User: What chemical problem does this site on lumazine-binding protein pose for a minibinder?

Target sequence: MSDIQAIAAAIDGYFNLMYDVDDDRFREVFADACIVHGMRDGKHTVRSAAEFRDFIRSRPSPASMRSPRDEGIISIEQTAPDLAIAKVRVRNGQTGFIDHLVFHRIDGKWLVTTKAFHVAQVFPAGT

Starting binder: MRKARVTIVYQVRRGRVIVVLDSGVQKIRFIAPVDDPDELRDTLRDPLEVLLANFRNARVVTIEAKAEDGRDEELRELAREIFSR

Predicted starting complex, target first:
């Protein structure tokens, strides 16, 4: 039986976490060993899972700001019983991101073990 | 709503099935391993159902399939069954 439904559900959990920043759910989405790479304004940033958790908690969540929500799955590729790669788009405030997420199945759960992102667009004010 | 095309490719030699939905403004690609050719239908059902759930505002008007083992029409029929619901 394909795991695609479970992986899609894990991606939905990721979308909800990025929007709500419900800290109790962080470890339901990210593996403790996850590394987050980003390119923003020409600068490469690297954060551990713990550092990324602290970073998203340090800012008002998109939900608390009543920001528009705009996300979606671009692709899911399952390459092994315990490995999948997803490309998604996520809006945070006025910034649209493309996230590349590596999922591993760890103890029966699909968790993000690598995230790499870049800014793909900036939304006009008032939108 | 948007008219969409679904393309299914089964690659026996690579042991995988690829499903692409293209609505003209968005493409979504699913790739899943197929370890046993007899499990192809079961493996394909979940990606098609995920596409249906995520694209209720798009109407699939074209289904294309190419299977290296010759099961093109079987795959088209499965997709039609799922997207007609």
């Amino acid at each position: 039986m394909s795991d695609i439904q479970a992986i899609a559900a894990a991606i939905d959990g990721y979308f909800n976490l990025m929007y709500d920043v419900d800290d109790d759910r962080f470890r339901e989405v990210f593996a403790d060993a996850c590394i987050v790479h980003g390119m923003r304004d020409g600068k490469h940033t690297v954060r551990s899972a713990a550092e990324f958790r602290d970073f998203i908690r340090s800012r008002p969540s998109p939900a608390s700001m009543r920001s528009p929500r705009d996300e979606g799955i671009i692709s899911i590729e399952q390459t092994a019983p315990d490995l999948a790669i997803a490309k998604v788009r996520v809006r945070n405030g006025q910034t649209g991101f493309i996230d590349h997420l590596v999922f591993h199945r760890i103890d029966g759960k699909w968790l993000v073990t690598t995230k790499a992102f870049h800014v793909a667009q900036v939304f006009p004010a008032g939108t | 709503m948007r008219k969409a095309r679904v393309t299914i490719v089964y690659q026996v030699r690579r042991g995988r099935v690829i499903v692409v939905l293209d609505s003209g403004v968005q493409k979504i690609r699913f790739i899943a391993p197929v370890d046993d050719p007899d499990e192809l239908r079961d493996t394909l059902r979940d990606p098609l159902e995920v596409l249906l759930a995520n694209f209720r505002n798009a109407r699939v008007v074209t289904i294309e399939a190419k299977a290296e083992d010759g099961r093109d029409e079987e795959l088209r029929e499965l997709a039609r069954e799922i997207f007609s619901r």

Reply: The binder must satisfy the backbone hydrogen bonds of an exposed strand edge while covering the nonpolar side chains beside it. Its third strand pairs with target I74, I76 and Q78, and its first helix lies against target S2, I4, Q5 and A8. All structures and binding effects here are predictions rather than measurements.

User: What happens with R29F and A32Q in the binder?

Reply: R29 pairs its backbone with target I74 and I76, while A32 grazes target Q78. Predicted affinity decreases. No reliable bound arrangement emerges, so the contacts cannot say which substitution is responsible.

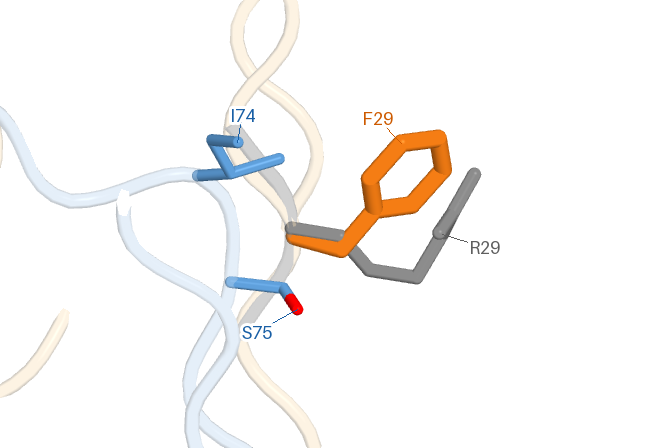
R29F overlaid on the parent pose near target I74 and S75, with the old side chain gray, the new one orange and target residues blue. Throughout, dashed lines are the polar contacts of just the one model drawn; the text follows the consensus of the predictions, so the two can differ.

User: And R29L with I31V?

Reply: I31 continues the pairing from R29, bonding to the backbone of target I76 and Q78 and resting against E77. This design underperforms in silico, and its placement is uncertain. Both new residues retain their backbone bonding groups, so the cause presumably lies in the side chains.

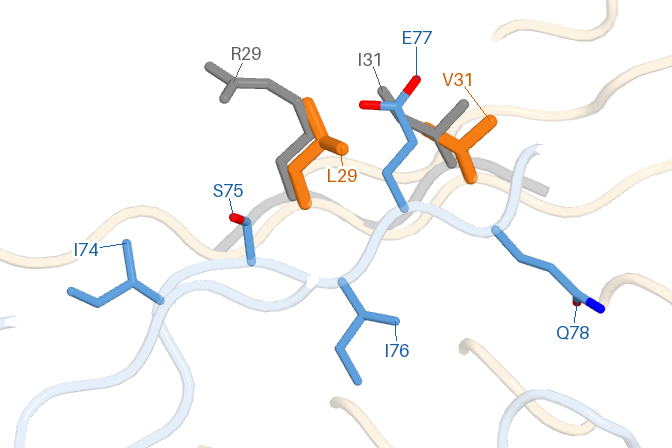
R29L and I31V beside target I74 through Q78.

User: What about F30D with V50I?

Reply: F30 covers target I4 and I76, and V50 meets target I4, Q5 and A8. Computed binding goes down, with no dependable pose. Burying aspartate among isoleucines is a plausible cost, though V50I may contribute.

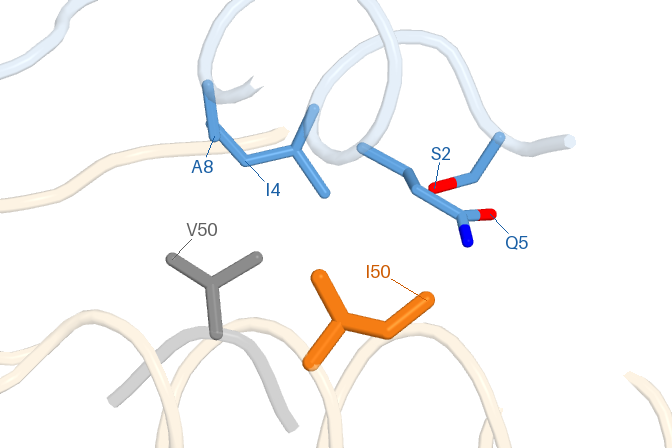
V50I near target S2, I4, Q5 and A8.

User: How does R29E fare alone?

Reply: This reverses the charge of the residue paired with target I74 and I76. Predicted affinity is essentially unchanged, and the parent sequence stays. E29 makes the same backbone bonds, suggesting that arginine's charge is dispensable.

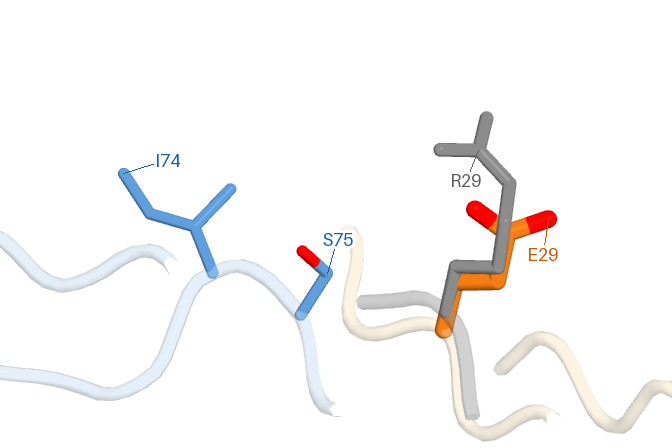
R29E beside target I74 and S75.

User: What do I31K and D38G do?

Reply: I31 lies against target E77, while D38, in the first helix, has no lasting target contact. The design outperforms in silico and becomes the parent sequence. K31 keeps the backbone bonds and packing and adds a salt bridge to E77. That charge pairing may explain the gain, but its effect is not separated from that of D38G.

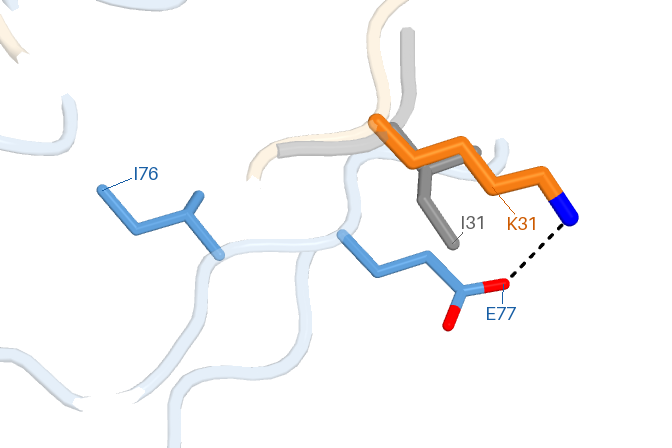
I31K beside target I76 and E77.

User: How about P33T with V50Y?

Reply: P33 rests on target Q78, and V50 sits against the target helix at I4, Q5 and A8. There is a large predicted loss, and no convincing complex forms. Tyrosine may be too bulky between the helices, or losing proline may loosen the strand's end.

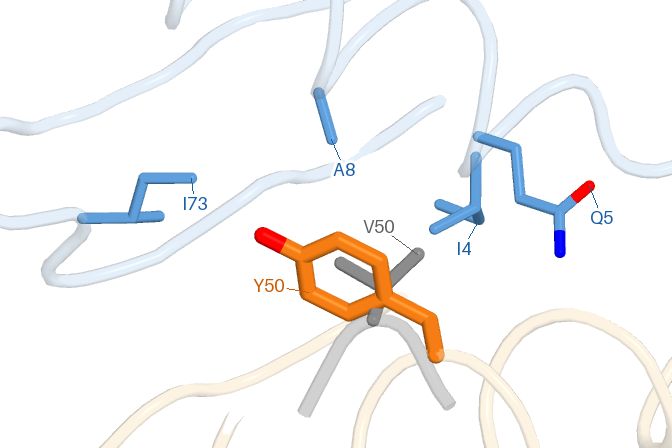
V50Y near target I4, Q5, A8 and I73.

User: What follows from F30G and D46V?

Reply: In the current parent sequence, F30 touches target I76, and D46 hydrogen-bonds to target S2 and Q5. Computed binding goes down sharply. The pose is unresolved, but glycine offers no side chain for packing and valine's cannot hydrogen-bond, so either could be costly.

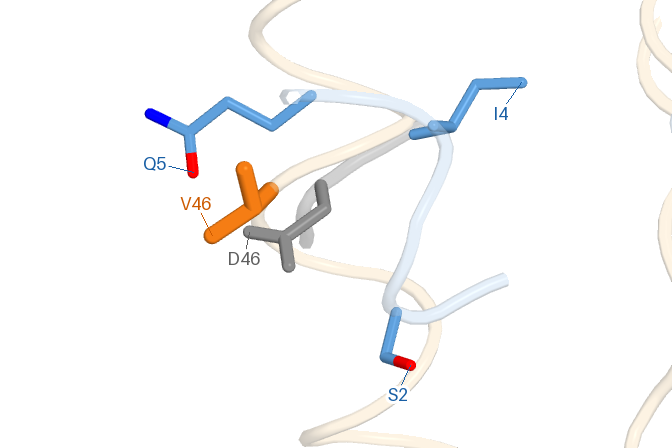
D46V near target S2, I4 and Q5.

User: And F30R with K31G?

Reply: These replace the ring on target I76 and the lysine bridging to target E77. The design underperforms badly in silico, without a trustworthy pose. Likely burdens include a charge facing nonpolar surface, a missing salt bridge and glycine's flexibility within a strand.

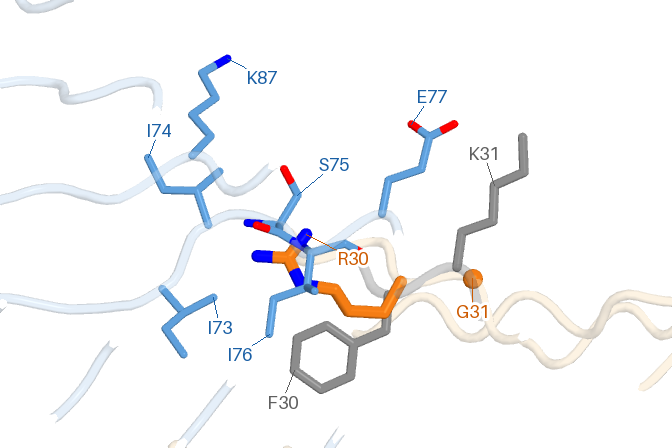
F30R and K31G overlaid on the parent pose, with target I73 through E77 and K87.

User: What does K27W do?

Reply: K27, on the third strand, only brushes target I74. Predicted affinity decreases greatly, and the binder has no clear placement. So light an original contact does not explain a change this large.

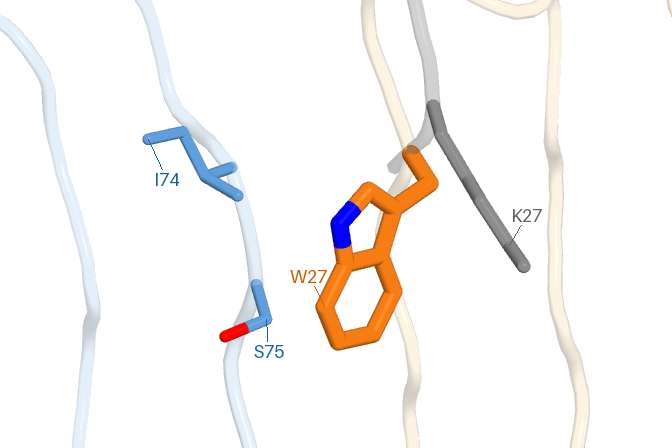
K27W near target I74 and S75.

User: What about F30K by itself?

Reply: F30 leans on target I76. Lysine brings a large predicted loss and leaves the complex ill-defined. This design isolates position 30, and suggests that the target's isoleucine patch is a poor environment for a charged group.

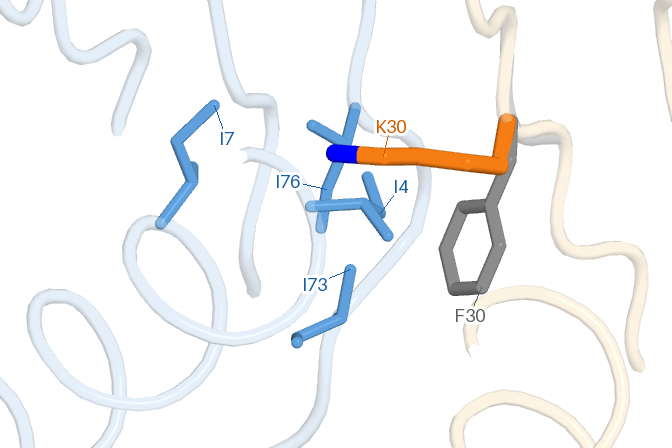
F30K overlaid on the parent pose, with target I4, I7, I73 and I76.

User: How do I28Y and R29Y fare together?

Reply: I28 skims target I73 and I74, next to the backbone pairing of R29. Computed binding goes down steeply, with no reliable geometry to inspect. Adjacent bulky rings might hinder the strands' approach or disturb the binder's fold.

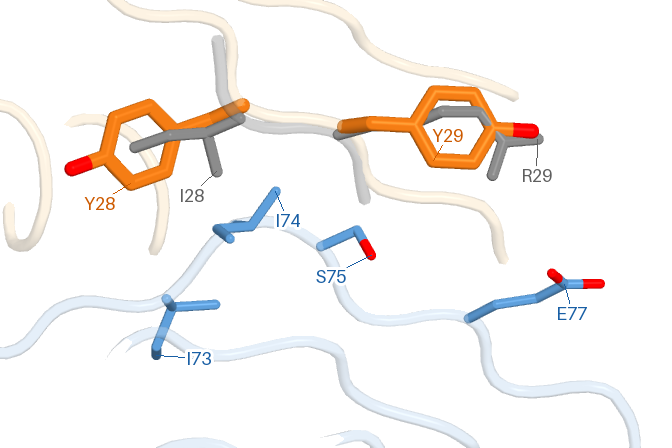
I28Y and R29Y near target I73, I74, S75 and E77.

User: And K31N with D46N?

Reply: K31 forms the salt bridge to target E77, and D46 bonds to target S2 and Q5. The design performs about equally in silico, so the parent sequence is retained. N31 keeps the backbone bonds and E77 packing without the bridge. N46 still bonds to S2 but only packs against Q5, and binder V50 loses target A8. Neither charge appears essential.

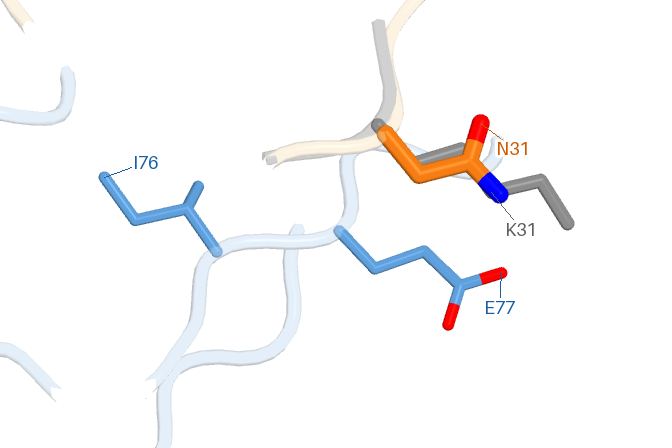
K31N beside target I76 and E77.

User: What happens with K27F and N54D?

Reply: K27 lightly touches target I74, while N54 lies against target I73. The result is a large predicted loss, with the docking uncertain. A carboxylate beside isoleucine could be unfavorable, although the new ring cannot be ruled out as the cause.

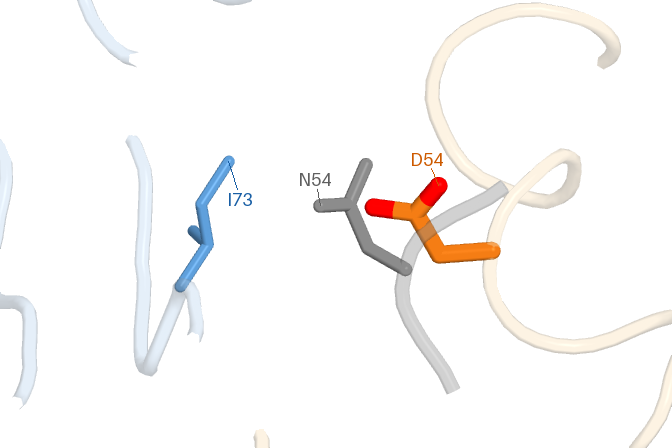
N54D overlaid on the parent pose beside target I73.

User: What does P47V do?

Reply: P47, in the first helix, contacts target I4. Predicted affinity increases greatly, and this becomes the parent sequence. V47 still meets I4, while binder F30 now also reaches target I73 and S75. Valine restores the backbone NH that proline lacks, so a more regular helix may seat the whole interface better.

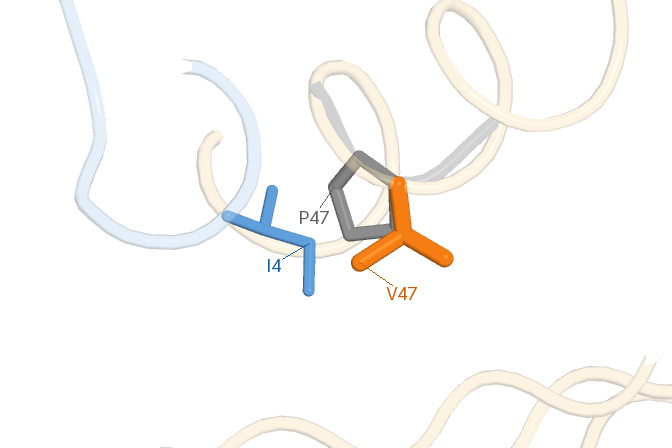
P47V beside target I4.

User: How about K27R?

Reply: K27 remains at the fringe, just reaching target I74. Computed binding holds steady, and the substitution is not kept. Arginine makes the same faint contact, as might be expected from another long, positive side chain.

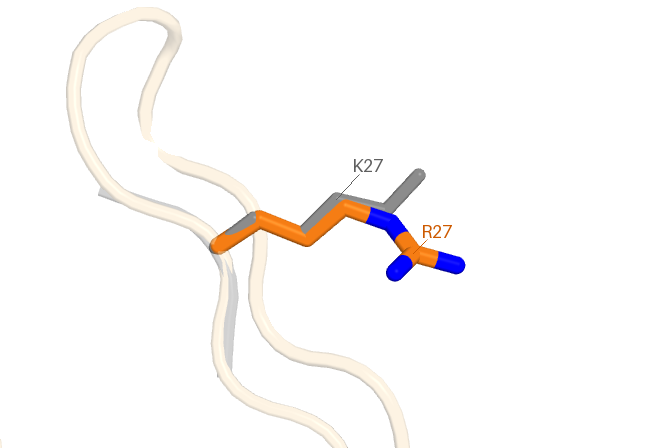
K27R, with no target residue near enough to draw.

User: And A32D with V47Y?

Reply: A32 grazes target Q78, and V47 sits on target I4. This design underperforms in silico by a wide margin. D32 now packs against Q78 and Y47 still touches I4, but binder F30 loses target I73 and S75, and binder N54 loses I73. The larger ring or the new charge may shift the binder away from that part of the strand.

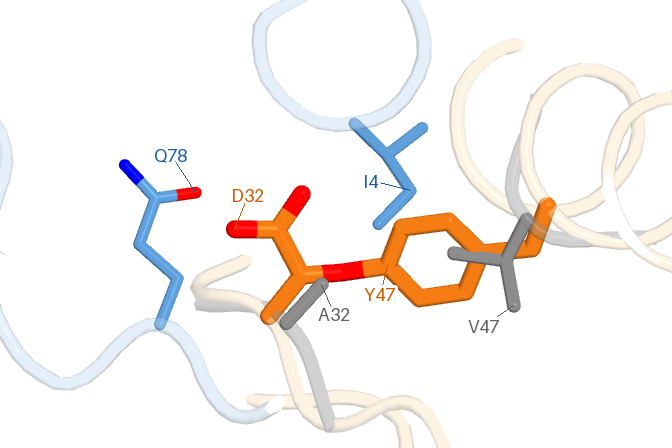
A32D and V47Y near target I4 and Q78.

User: What comes of F30I with F55L?

Reply: F30 spans target I73, S75 and I76, whereas loop residue F55 has no persistent target contact. There is a large predicted gain, and both substitutions enter the parent sequence. I30 packs against target I4 and I76. Binder I28 settles on target I73 as N54 leaves it, and binder A32 reaches I4. A compact, strand-favoring isoleucine may let its neighbors approach more closely, though F55L could also act through the fold.

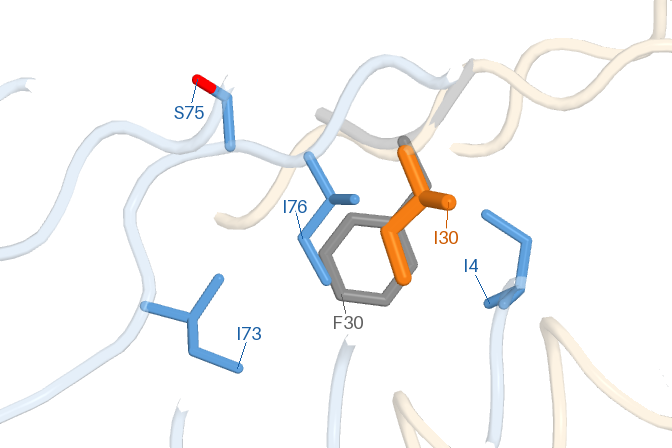
F30I among target I4, I73, S75 and I76.

User: What about K27Y with K31I?

Reply: K27 brushes target I73 and I74. K31 pairs with target I76 and Q78 and lies against E77, with no salt bridge in this parent sequence. Predicted affinity stays about level, so neither substitution is carried forward. Y27 and I31 reproduce those contacts, suggesting that lysine is optional at 31 and that position 27 can accept a ring in this setting.

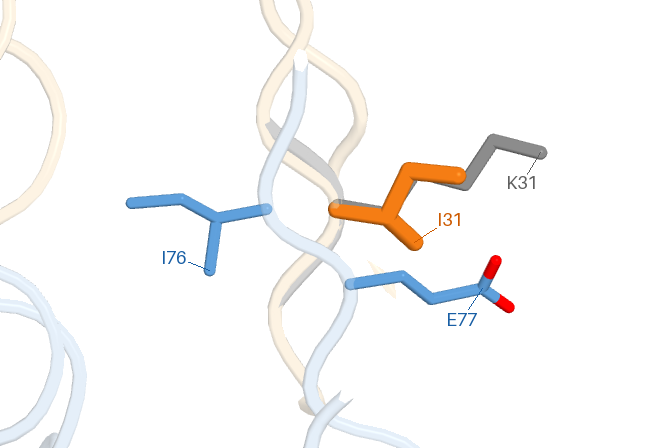
K31I beside target I76 and E77.

User: Which design is best overall?

Reply: It carries F30I, I31K, D38G, P47V and F55L, and far outperforms the start in silico, with a confidently modelled interface.

Its sequence is: MRKARVTIVYQVRRGRVIVVLDSGVQKIRIKAPVDDPGELRDTLRDVLEVLLANLRNARVVTIEAKAEDGRDEELRELAREIFSR

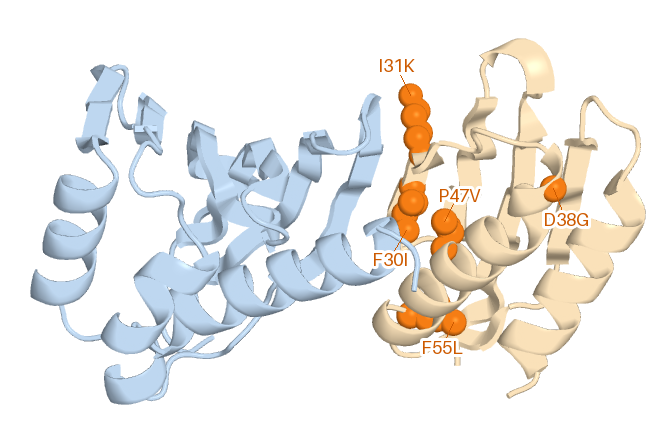
The final complex, with the target pale blue, the binder pale orange and side chains that differ from the start as orange spheres.

User: What does this target want from a binder?

Reply: The predictions favor a paired strand backed by compact nonpolar side chains. Binder positions 29 and 31 supply backbone bonds to target I74, I76 and Q78. Arginine or glutamate serves at 29, while lysine, asparagine and isoleucine each preserve the pairing at 31. Isoleucine at 30 and valine at 47 and 50 cover the patch formed by target I4, A8 and I76, flanked by binder I28, A32 and P33. At the polar rim, binder D46 and E49 hydrogen-bond to target S2 and Q5, respectively.

The predictions disfavor lysine at 30, tryptophan at 27 and proline at 47. With less certainty, because these come in paired substitutions, they also argue against other charges or glycine at 30, large hydrophobic residues at 29, and tyrosine at 47 or 50.